# Tuning an antibody Fv against ferredoxin-thioredoxin reductase

The target is the catalytic chain of ferredoxin-thioredoxin reductase, an iron-sulfur enzyme that passes electrons from ferredoxin to thioredoxins.

Target sequence: MRKFSETYAKNTDTYFCADLSITAVVIEGLAKHKDELGAPLCPCRHYEDKKAEVAAAYWNCPCVPMRERKECHCMLFLTPENDFAGDKQEISAEEIRSTTNQYV

Starting Fv: VH: QVQLVESGGGVVQPGRSLRLSCAASGFTIKSANMHWVRQAPGKGLEWVAVIPSGSSDTYSVDSVKGRFTISRDNSKNTLFLQMNSLRAEDTAVYYCAKLKFKKRRDNGDGVWGQGTTVTVSS VL: QSVLTQPPSVSAAPGQKVTISCSGSSSNIRIFGASWYQQLPGTAPKLLIYDSSKRPSGIPDRFSGSKSGTSTTLGITGLQTGDEADYYCGTLDVSLRQTVFGGGTKLTVL

The two are predicted to dock like this:
Amino acid sequence: MRKFSETYAKNTDTYFCADLSITAVVIEGLAKHKDELGAPLCPCRHYEDKKAEVAAAYWNCPCVPMRERKECHCMLFLTPENDFAGDKQEISAEEIRSTTNQYV
Amino acid sequence: QVQLVESGGGVVQPGRSLRLSCAASGFTIKSANMHWVRQAPGKGLEWVAVIPSGSSDTYSVDSVKGRFTISRDNSKNTLFLQMNSLRAEDTAVYYCAKLKFKKRRDNGDGVWGQGTTVTVSS
Amino acid sequence: QSVLTQPPSVSAAPGQKVTISCSGSSSNIRIFGASWYQQLPGTAPKLLIYDSSKRPSGIPDRFSGSKSGTSTTLGITGLQTGDEADYYCGTLDVSLRQTVFGGGTKLTVL
């Protein structure tokens, strides 16, 4: 999910959050959903039935609101005009690991 | 040239509704993060709500959630604040604003309106 | 309670220097720095400083700003009686997904 997110941000002229810990947590959540559900269902929402939502595809990343209006509720992809947007479209595996890793 | 003009303030009883308008000129409201900020008499600034650039998603301070709705009409270049179930503590001057935090591409220096007064009293 | 902490008042004589502090946290000022606003009596707020230290067009260089860790500071040199106003810091908070302001500082020029 890291490389997909970097590529999509570049292709859509969007940026990761100024707080890359948000970016790291969301990327990891998308990866977990892809492994468990077979699709990168948005990790920032509550669902009554995740399998039904995967089948509907509305909230599979990049979700319909993001594709249509550049609205990412997770703050993974932010327009450059968005106040929370950082200046980066890349995040290293080390940055993700250091933010989400419980290992000493 | 860049200007924000608020309107729709007034005196209302608790539990009533008002809709504030903010007409923008000199820039395109769709391309900006637009805010409402209020100031109670003799008090400091309190942020109320934002509608981000290009977005229909909105964020607001907890004290107004479920009661106030920020919106915009891009075709009229106008920002709105729908205020329902008004309370005495909502009494304030309401400013619309384009706030500036960091330099972005062609992001200007921000702007505040002159404010519109809302008084909620029995 | 304001999310950002400012002193309630400061004072100094004309020609002197003052500083106004703004204390925040790792979810706001550390990430975003702050902007500073001047509110003259009976007027709307006016932007003095953005991105902690940058002046918009038309703001004289006697207004300055800095950031250290989770705090920012507004500096005003060569104080004039027309500088008597309320001053607010404001920033973004990523945890709240909101804009937050300090409680304001009244500057008196004596």
């Amino acid at each position: 999910m890291r490389k997909f997110s970097e590529t999509y941000a570049k292709n859509t002229d969007t940026y990761f959050c100024a707080d890359l810990s948000i970016t790291a947590v969301v990327i990891e959540g998308l990866a977990k959903h892809k492994d468990e559900l077979g699709a990168p269902l948005c990790p920032c929402r509550h669902y009554e039935d995740k399998k039904a939502e995967v089948a509907a595809a509305y909230w599979n990343c990049p979700c319909v609101p993001m594709r249509e209006r550049k609205e990412c509720h997770c703050m993974l992809f932010l327009t450059p005009e968005n106040d929370f947007a950082g200046d980066k479209q890349e995040i290293s595996a080390e940055e993700i690991r250091s933010t989400t890793n419980q290992y000493v | 040239q860049v200007q924000l003009v608020e309107s729709g303030g007034g005196v209302v009883q608790p539990g009533r509704s008002l809709r504030l308008s903010c007409a923008a000129s000199g820039f395109t409201i769709k391309s900006a993060n637009m805010h409402w900020v209020r100031q109670a008499p003799g008090k400091g600034l309190e942020w109320v709500a934002v509608i981000p650039s290009g977005s229909s998603d909105t964020y607001s301070v907890d004290s107004v959630k479920g009661r106030f709705t920020i919106s915009r009409d891009n075709s009229k270049n106008t920002l709105f604040l729908q205020m329902n179930s008004l309370r005495a503590e909502d009494t304030a001057v309401y400013y619309c604003a384009k706030l500036k935090f960091k330099k972005r591409r062609d992001n200007g220096d921000g702007v505040w309106g002159q404010g519109t007064t809302v008084t909620v009293s029995s | 309670q304001s999310v950002l902490t400012q002193p309630p008042s400061v004072s100094a004589a004309p020609g002197q220097k003052v500083t106004i502090s703004c204390s925040g946290s790792s979810s706001n000022i550390r990430i975003f720095g702050a902007s500073w606003y001047q509110q003259l009596p009976g007027t709307a707020p006016k932007l003095l400083i953005y991105d902690s230290s940058k002046r918009p067009s038309g703001i004289p260089d006697r207004f300055s700003g800095s950031k250290s860790g989770t705090s920012t500071t507004l500096g005003i040199t060569g104080l004039q009686t027309g500088d008597e106003a309320d001053y607010y810091c404001g920033t973004l908070d990523v945890s709240l997904r909101q804009t937050v302001f300090g409680g304001g500082t009244k500057l008196t020029v004596l």

Numbering runs sequentially along each chain shown. Binder residues carry a VH or VL label, and unlabelled residues belong to the target. All structures and binding outcomes here are model predictions, and experiments could show something different.

The site is mostly loop. In the starting complex, VL covers the nonpolar side chains of Ala18, Ile22, Met75 and Phe84, along with Asp19. CDR-H2 meets Glu71 and His73, while CDR-H1 and CDR-H3 meet the acidic stretch from Pro80 to Ala85. Each step modifies the parent sequence, meaning the best design so far.

## Contacts around Glu71 and Phe84

Step 1. The variant with VH Ser56→His and VL Phe32→Gly is a weaker predicted binder than the parent sequence. In the parent, VH Ser56 hydrogen-bonds to Glu71 through both backbone and side chain, and VL Phe32 lies against Ala18 and Phe84. The variant cannot be placed reliably, so its contacts are unknown. Glycine gives up an aromatic cover and histidine may not fit where serine does, so either could be responsible.

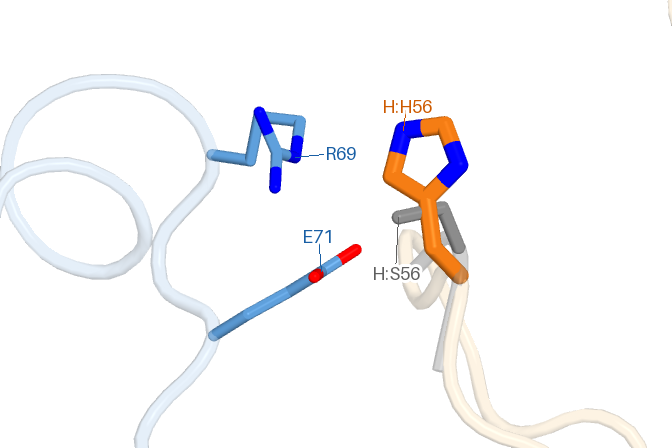
VH Ser56→His near Arg69 and Glu71, with the old side chain gray, the new one orange and target residues blue. These views use one predicted model apiece and draw its polar contacts as dashes; the discussion ignores those that don't recur across predictions.

Step 2. A quick pass on VL Leu92→His with VL Asp93→Ile predicts a loss of binding. VL Leu92 rests on Asp83 and Phe84 in the parent, whereas VL Asp93 only grazes Phe84. Again there is no trustworthy pose. A polar histidine may suit the Phe84 ring less well than leucine, but the replacements are not tested separately.

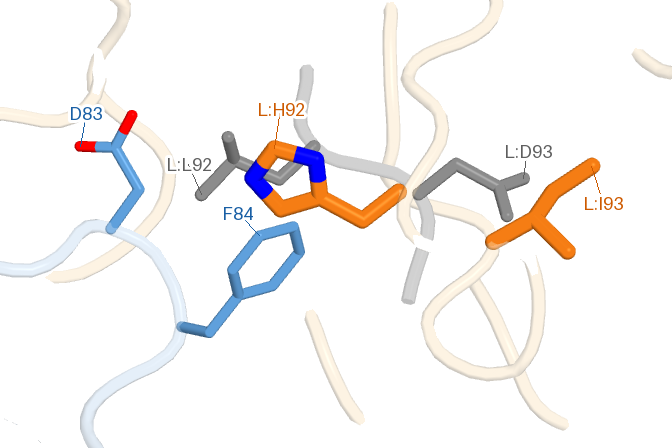
VL Leu92→His and VL Asp93→Ile beside Asp83 and Phe84.

## CDR-H3, CDR-H2 and their VL neighbours

Step 3. By the model's reckoning, the variant with VH Phe101→Leu, VH Arg104→Tyr and VL Asp93→Met binds more weakly than the parent. Leucine at VH 101 loses the ring's contact with Asp83. Tyrosine at VH 104 trades a hydrogen bond to the Ala85 backbone for packing against Gly86 and Asp87. VL 93 stays marginal, and VL Phe32 gains contact with Asp19. The new packing apparently does not repay the losses.

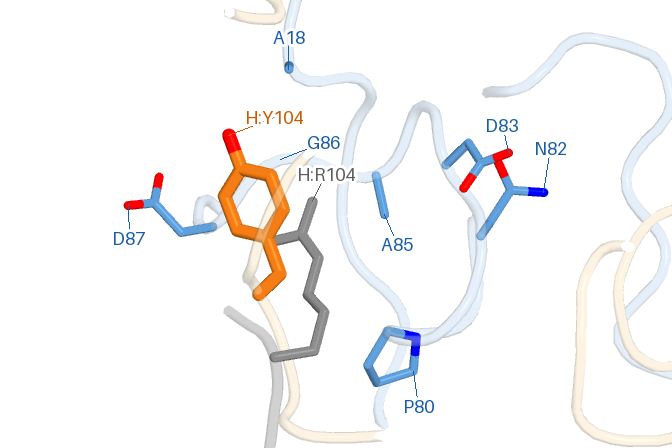
VH Arg104→Tyr with nearby target residues, including Pro80, Ala85, Gly86 and Asp87.

Step 4. The binder is altered by VH Asp57→Leu and VH Arg104→Phe, and its predicted grip tightens. VH Asp57 hydrogen-bonds to His73 but puts a negative charge near Glu71. Leucine gives up that bond and packs against both residues, presumably relieving the repulsion. VH Phe104 exchanges the Ala85 backbone bond for contact with Tyr15, Gly86 and Asp87, where glycine leaves the backbone accessible to a flat ring. VH His35 also gains a hydrogen bond to Asp83. The credit cannot be divided, and both replacements enter the parent sequence.

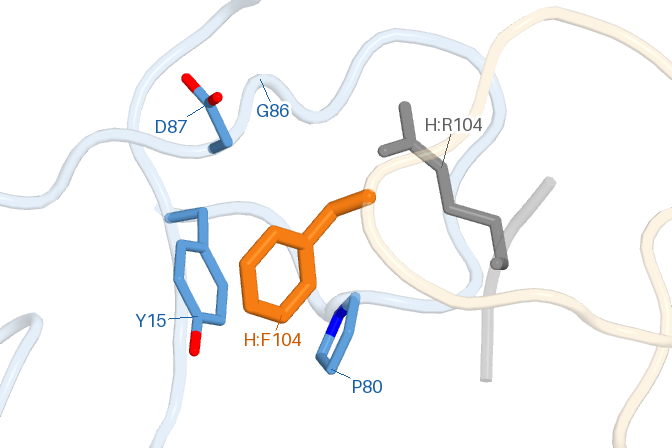
VH Arg104→Phe near Tyr15, Pro80, Gly86 and Asp87, with the old binder laid onto the new pose.

Step 5. The variant with VH Leu57→His, VH Tyr59→Leu and VL Leu92→Ile is a weaker binder than the parent in the model. VH His57 still meets Glu71 and His73 and adds a backbone hydrogen bond to Glu71. VH Leu59 reaches Phe84, where the tyrosine has no stable target contact, and VL Ile92 keeps Asp83 and Phe84. These contacts do not explain the decline.

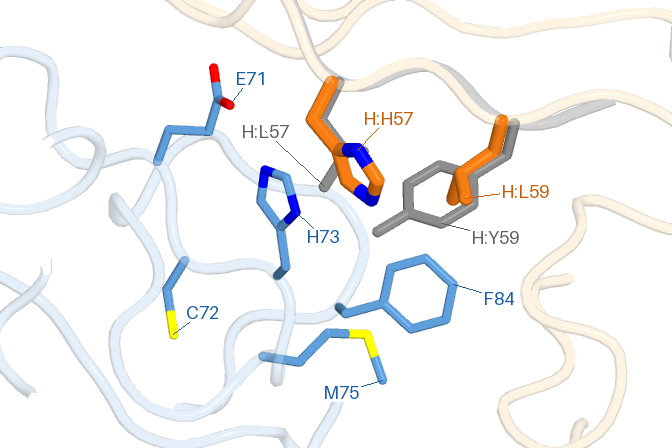
VH Leu57→His and VH Tyr59→Leu with Glu71, His73, Met75 and Phe84.

## Around the Ile22, Met75 and Phe84 patch

Step 6. A quick pass on VH Ser55→Thr, VL Phe32→Ile and VL Val94→Leu predicts that binding suffers badly. In the parent, VH Ser55 brushes Glu71, VL Phe32 covers Ala18 and Phe84, and VL Val94 sits among Asp19, Ile22 and Phe84. The variant has no dependable pose. Loss of the ring and crowding at VL 94 are both plausible causes, but this step isolates neither.

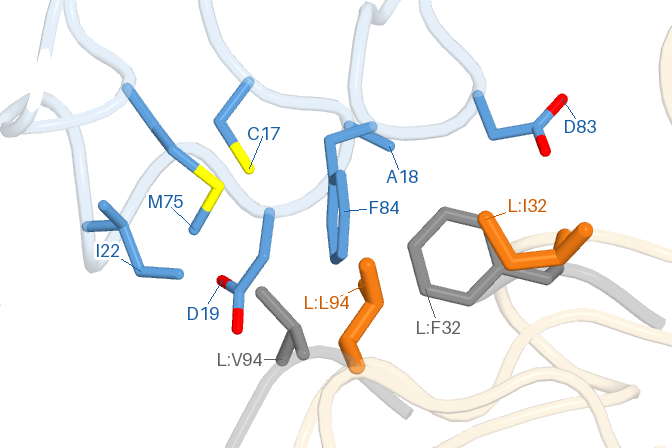
VL Val94→Leu and VL Phe32→Ile among Ala18, Asp19, Ile22, Met75 and Phe84.

Step 7. By the model's reckoning, the VL Arg97→Leu variant is a weaker binder than the parent. Both side chains lie against Met75, but only arginine hydrogen-bonds to the His73 backbone. Nonpolar contact alone seems insufficient here, suggesting that arginine's reach and polar tip are useful.

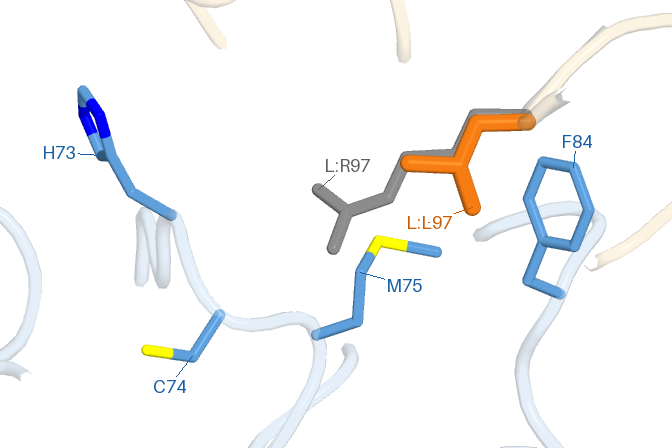
VL Arg97→Leu beside His73, Cys74, Met75 and Phe84.

Step 8. The binder is altered by VH Pro52→Phe, VL Val94→Ala and VL Gln98→Ala, and its modelled hold on the target tightens. VH Pro52 only skims Asn82, whereas phenylalanine packs against Asn82 and Phe84. VL Ala94 keeps Ile22 and Phe84 but withdraws from Asp19, and VL 98 remains peripheral.

Nearby, VH Tyr59 now hydrogen-bonds to the His73 backbone and lies against Met75 and Phe84. The bond from VH His35 to Asp83 disappears, as does the side-chain bond from VH Ser56 to Glu71. Fuller aromatic packing around Phe84 may outweigh these losses, though no single replacement can claim the gain. All three are carried forward.

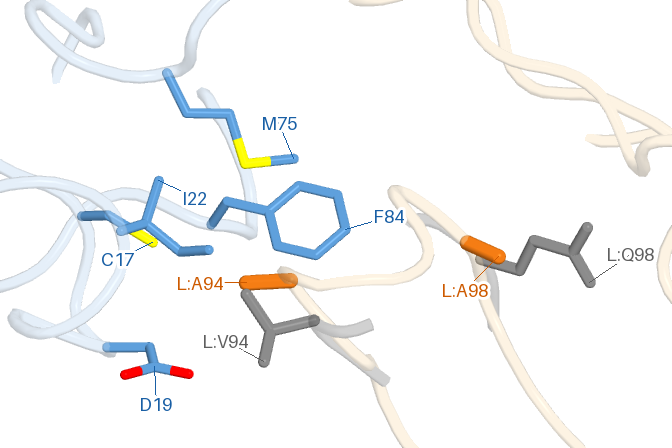
VL Val94→Ala and VL Gln98→Ala with Asp19, Ile22, Met75 and Phe84.

Step 9. The VL Ala94→Leu variant is predicted to be a far weaker binder than the parent. Leucine touches more of the target, adding Cys17, Asp19 and Met75 to Ile22 and Phe84. Across the interface, however, VH Leu57 leaves His73, VH Tyr59 loses its hydrogen bond and VH Phe104 leaves Gly86. The larger side chain probably acts as a wedge, gaining local contact while shifting VH out of position.

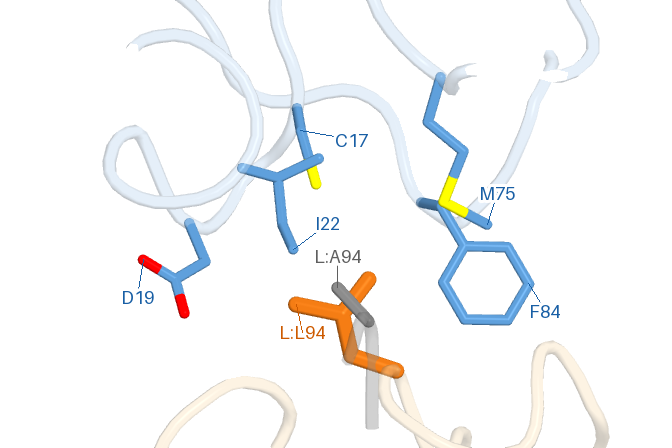
VL Ala94→Leu among Cys17, Asp19, Ile22, Met75 and Phe84.

## CDR-H2 along Glu71 and His73

Step 10. A quick pass on VH Leu57→Ser predicts a large drop in binding. Leucine packs against His73, while serine makes only glancing contact with Lys70 and Glu71. VH Ser56 and VH Tyr59 lose their hydrogen bonds to this loop, and VH Phe104 leaves Gly86, although VH Phe52 picks up Asp83. Serine avoids a negative charge just as leucine does, so nonpolar bulk appears to matter in its own right, perhaps by seating CDR-H2.

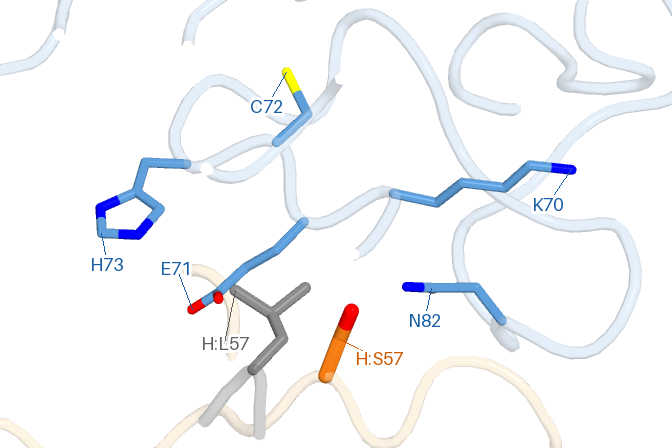
VH Leu57→Ser near Lys70, Glu71, Cys72 and His73.

Step 11. By the model's reckoning, the VH Ser55→Thr variant is a stronger binder than the parent. Both residues rest against Glu71, and VH Tyr59 gains packing against His73. Threonine keeps the hydroxyl and adds a methyl group, which may steady the loop or improve its fit. The replacement joins the parent sequence. Its presence in step 6 suggests that the VL changes caused that decline, although the parent differs between the steps.

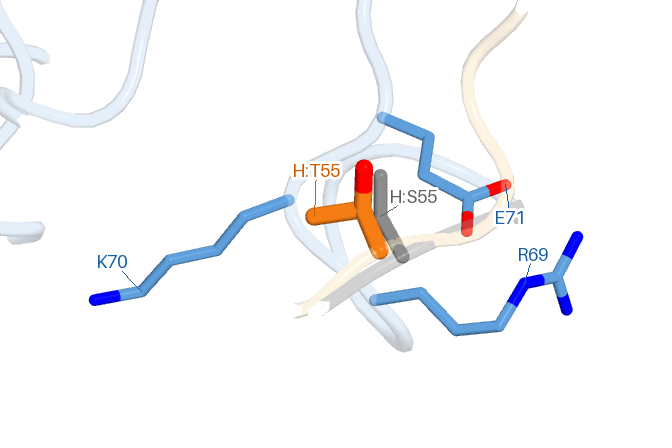
VH Ser55→Thr beside Arg69, Lys70 and Glu71.

Step 12. The binder is altered by VH Tyr59→Ile and VL Ala94→Val, and its computed grip loosens sharply. VH Tyr59 spans His73, Met75 and Phe84 and bonds to the His73 backbone. Isoleucine, with neither ring nor hydroxyl, scarcely reaches Phe84. VL Val94 gains Asp19 but loses Ile22. CDR-H2 seems to slide: VH Thr55 and VH Leu57 release Glu71 and His73 respectively, while VH Phe52 meets Asp83 and VH Ser53 meets Glu81. Losing the tyrosine is a likely cost, and valine may add to it.

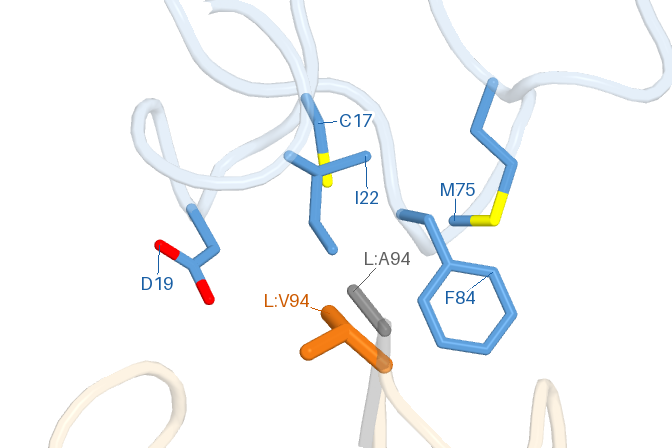
VL Ala94→Val with Cys17, Asp19, Ile22, Met75 and Phe84.

## CDR-L3 and CDR-H3 around the Asp83 loop

Step 13. The variant with VL Ser27→Ala, VL Leu92→Asp and VL Arg97→Tyr is expected to bind more weakly than the parent. VL 27 stays at the fringe of Asp19. VL Asp92 keeps Phe84 but brings a carboxylate close to Asp83, a probable repulsion. VL Tyr97 contacts Met75, as does the arginine, which in this parent no longer bonds to His73. Elsewhere, VH Leu57 loses Glu71, VH Phe104 loses Asp87 and VL Ala94 loses Ile22. The charge clash is suggestive but is not tested alone.

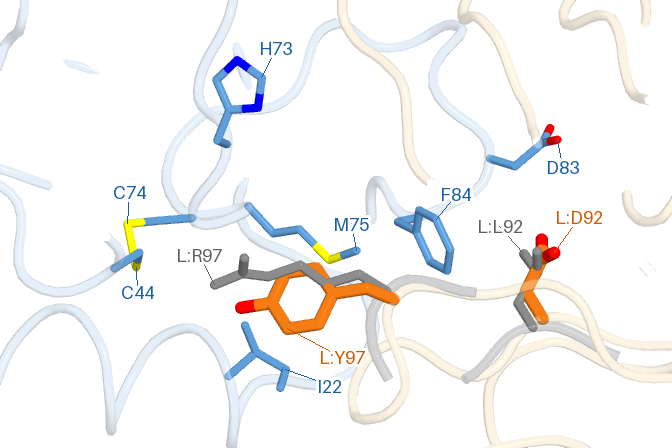
VL Arg97→Tyr and VL Leu92→Asp with His73, Met75, Asp83 and Phe84.

Step 14. A quick pass on VH Phe101→Leu, VH Phe104→Arg and VL Ala94→Val predicts much poorer binding. As in step 3, VH Leu101 fails to hold Asp83. VH Phe104 lies along Ala85, Gly86 and Asp87, whereas arginine merely brushes Pro80 and Ala85. VL Val94 adds Asp19. In CDR-H2, VH Phe52 leaves Phe84, VH Thr55 leaves Glu71 and VH Tyr59 loses its hydrogen bond. Removing the rings while enlarging VL 94 plausibly unseats the Fv.

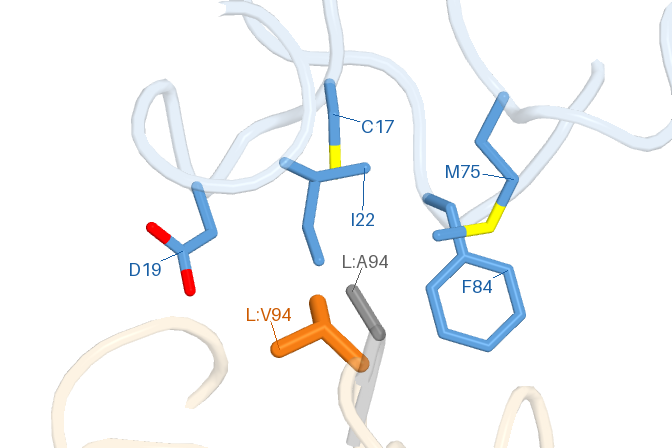
VL Ala94→Val shown against Asp19, Ile22, Met75 and Phe84.

Step 15. By the model's reckoning, the variant with VH Lys102→Arg, VH Phe104→Arg and VL Ala94→Val is a far weaker binder than the parent. VH Arg102 hydrogen-bonds to the backbone of Asp83 and Ala85, where lysine has no lasting contact. VH Arg104 keeps none of the ring's packing, VL Val94 again adds Asp19, and VH Tyr59 lets go of His73. The new hydrogen bonds apparently cannot offset these losses, and the effect of VH Arg102 alone remains unknown.

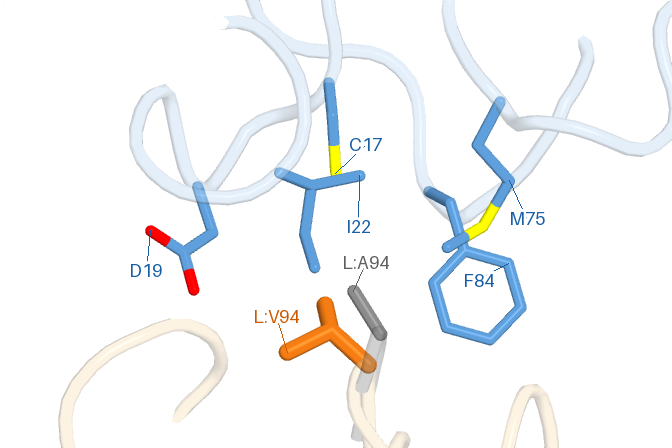
VL Ala94→Val beside Cys17, Asp19, Ile22, Met75 and Phe84.

## The whole interface

The best design is the parent sequence established in step 11. It carries VH Pro52→Phe, VH Ser55→Thr, VH Asp57→Leu, VH Arg104→Phe, VL Val94→Ala and VL Gln98→Ala. It is predicted to bind far better than the starting Fv, with moderate confidence in the modelled interface.

Final Fv: VH: QVQLVESGGGVVQPGRSLRLSCAASGFTIKSANMHWVRQAPGKGLEWVAVIFSGTSLTYSVDSVKGRFTISRDNSKNTLFLQMNSLRAEDTAVYYCAKLKFKKFRDNGDGVWGQGTTVTVSS VL: QSVLTQPPSVSAAPGQKVTISCSGSSSNIRIFGASWYQQLPGTAPKLLIYDSSKRPSGIPDRFSGSKSGTSTTLGITGLQTGDEADYYCGTLDASLRATVFGGGTKLTVL

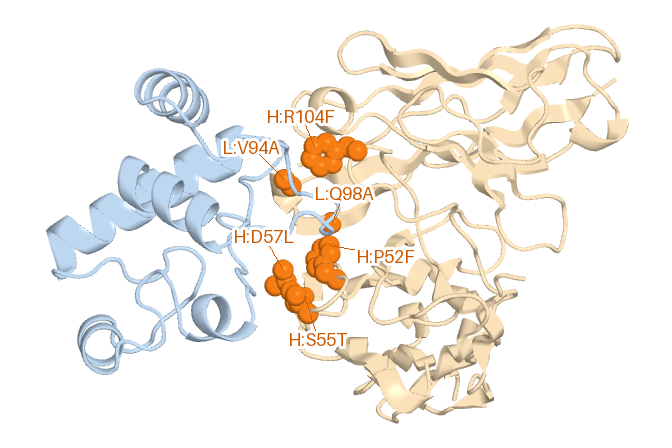
The final complex, with the target pale blue, the binder pale orange and side chains that differ from the start as orange spheres.

The predictions favor surrounding Phe84 with aromatic and aliphatic side chains: VH Phe52, VH Tyr59, VL Phe32, VL Leu92 and VL Ala94. Along the rest of that loop they favor rings, with VH Phe101 on Asp83 and VH Phe104 over Ala85 to Asp87, although these preferences rest on combined replacements. VH Asn33, VH Ser56 and VH Arg105 supply hydrogen bonds, and VL Ile31 covers Ala18 and Asp19, but none of these is tested alone.

Single replacements give the clearest guidance. The model prefers threonine to serine at VH 55, nonpolar leucine to serine at VH 57, long polar arginine to leucine at VL 97, and small alanine to leucine at VL 94. Every return to valine at VL 94 also fares poorly, though always alongside other changes.

The predictions argue against acidic side chains next to Glu71 or Asp83, against removing the interface rings, and against bulk at VL 94. They favor added contact that leaves CDR-H2 seated on Glu71 and His73, with VH Tyr59 reaching the His73 backbone.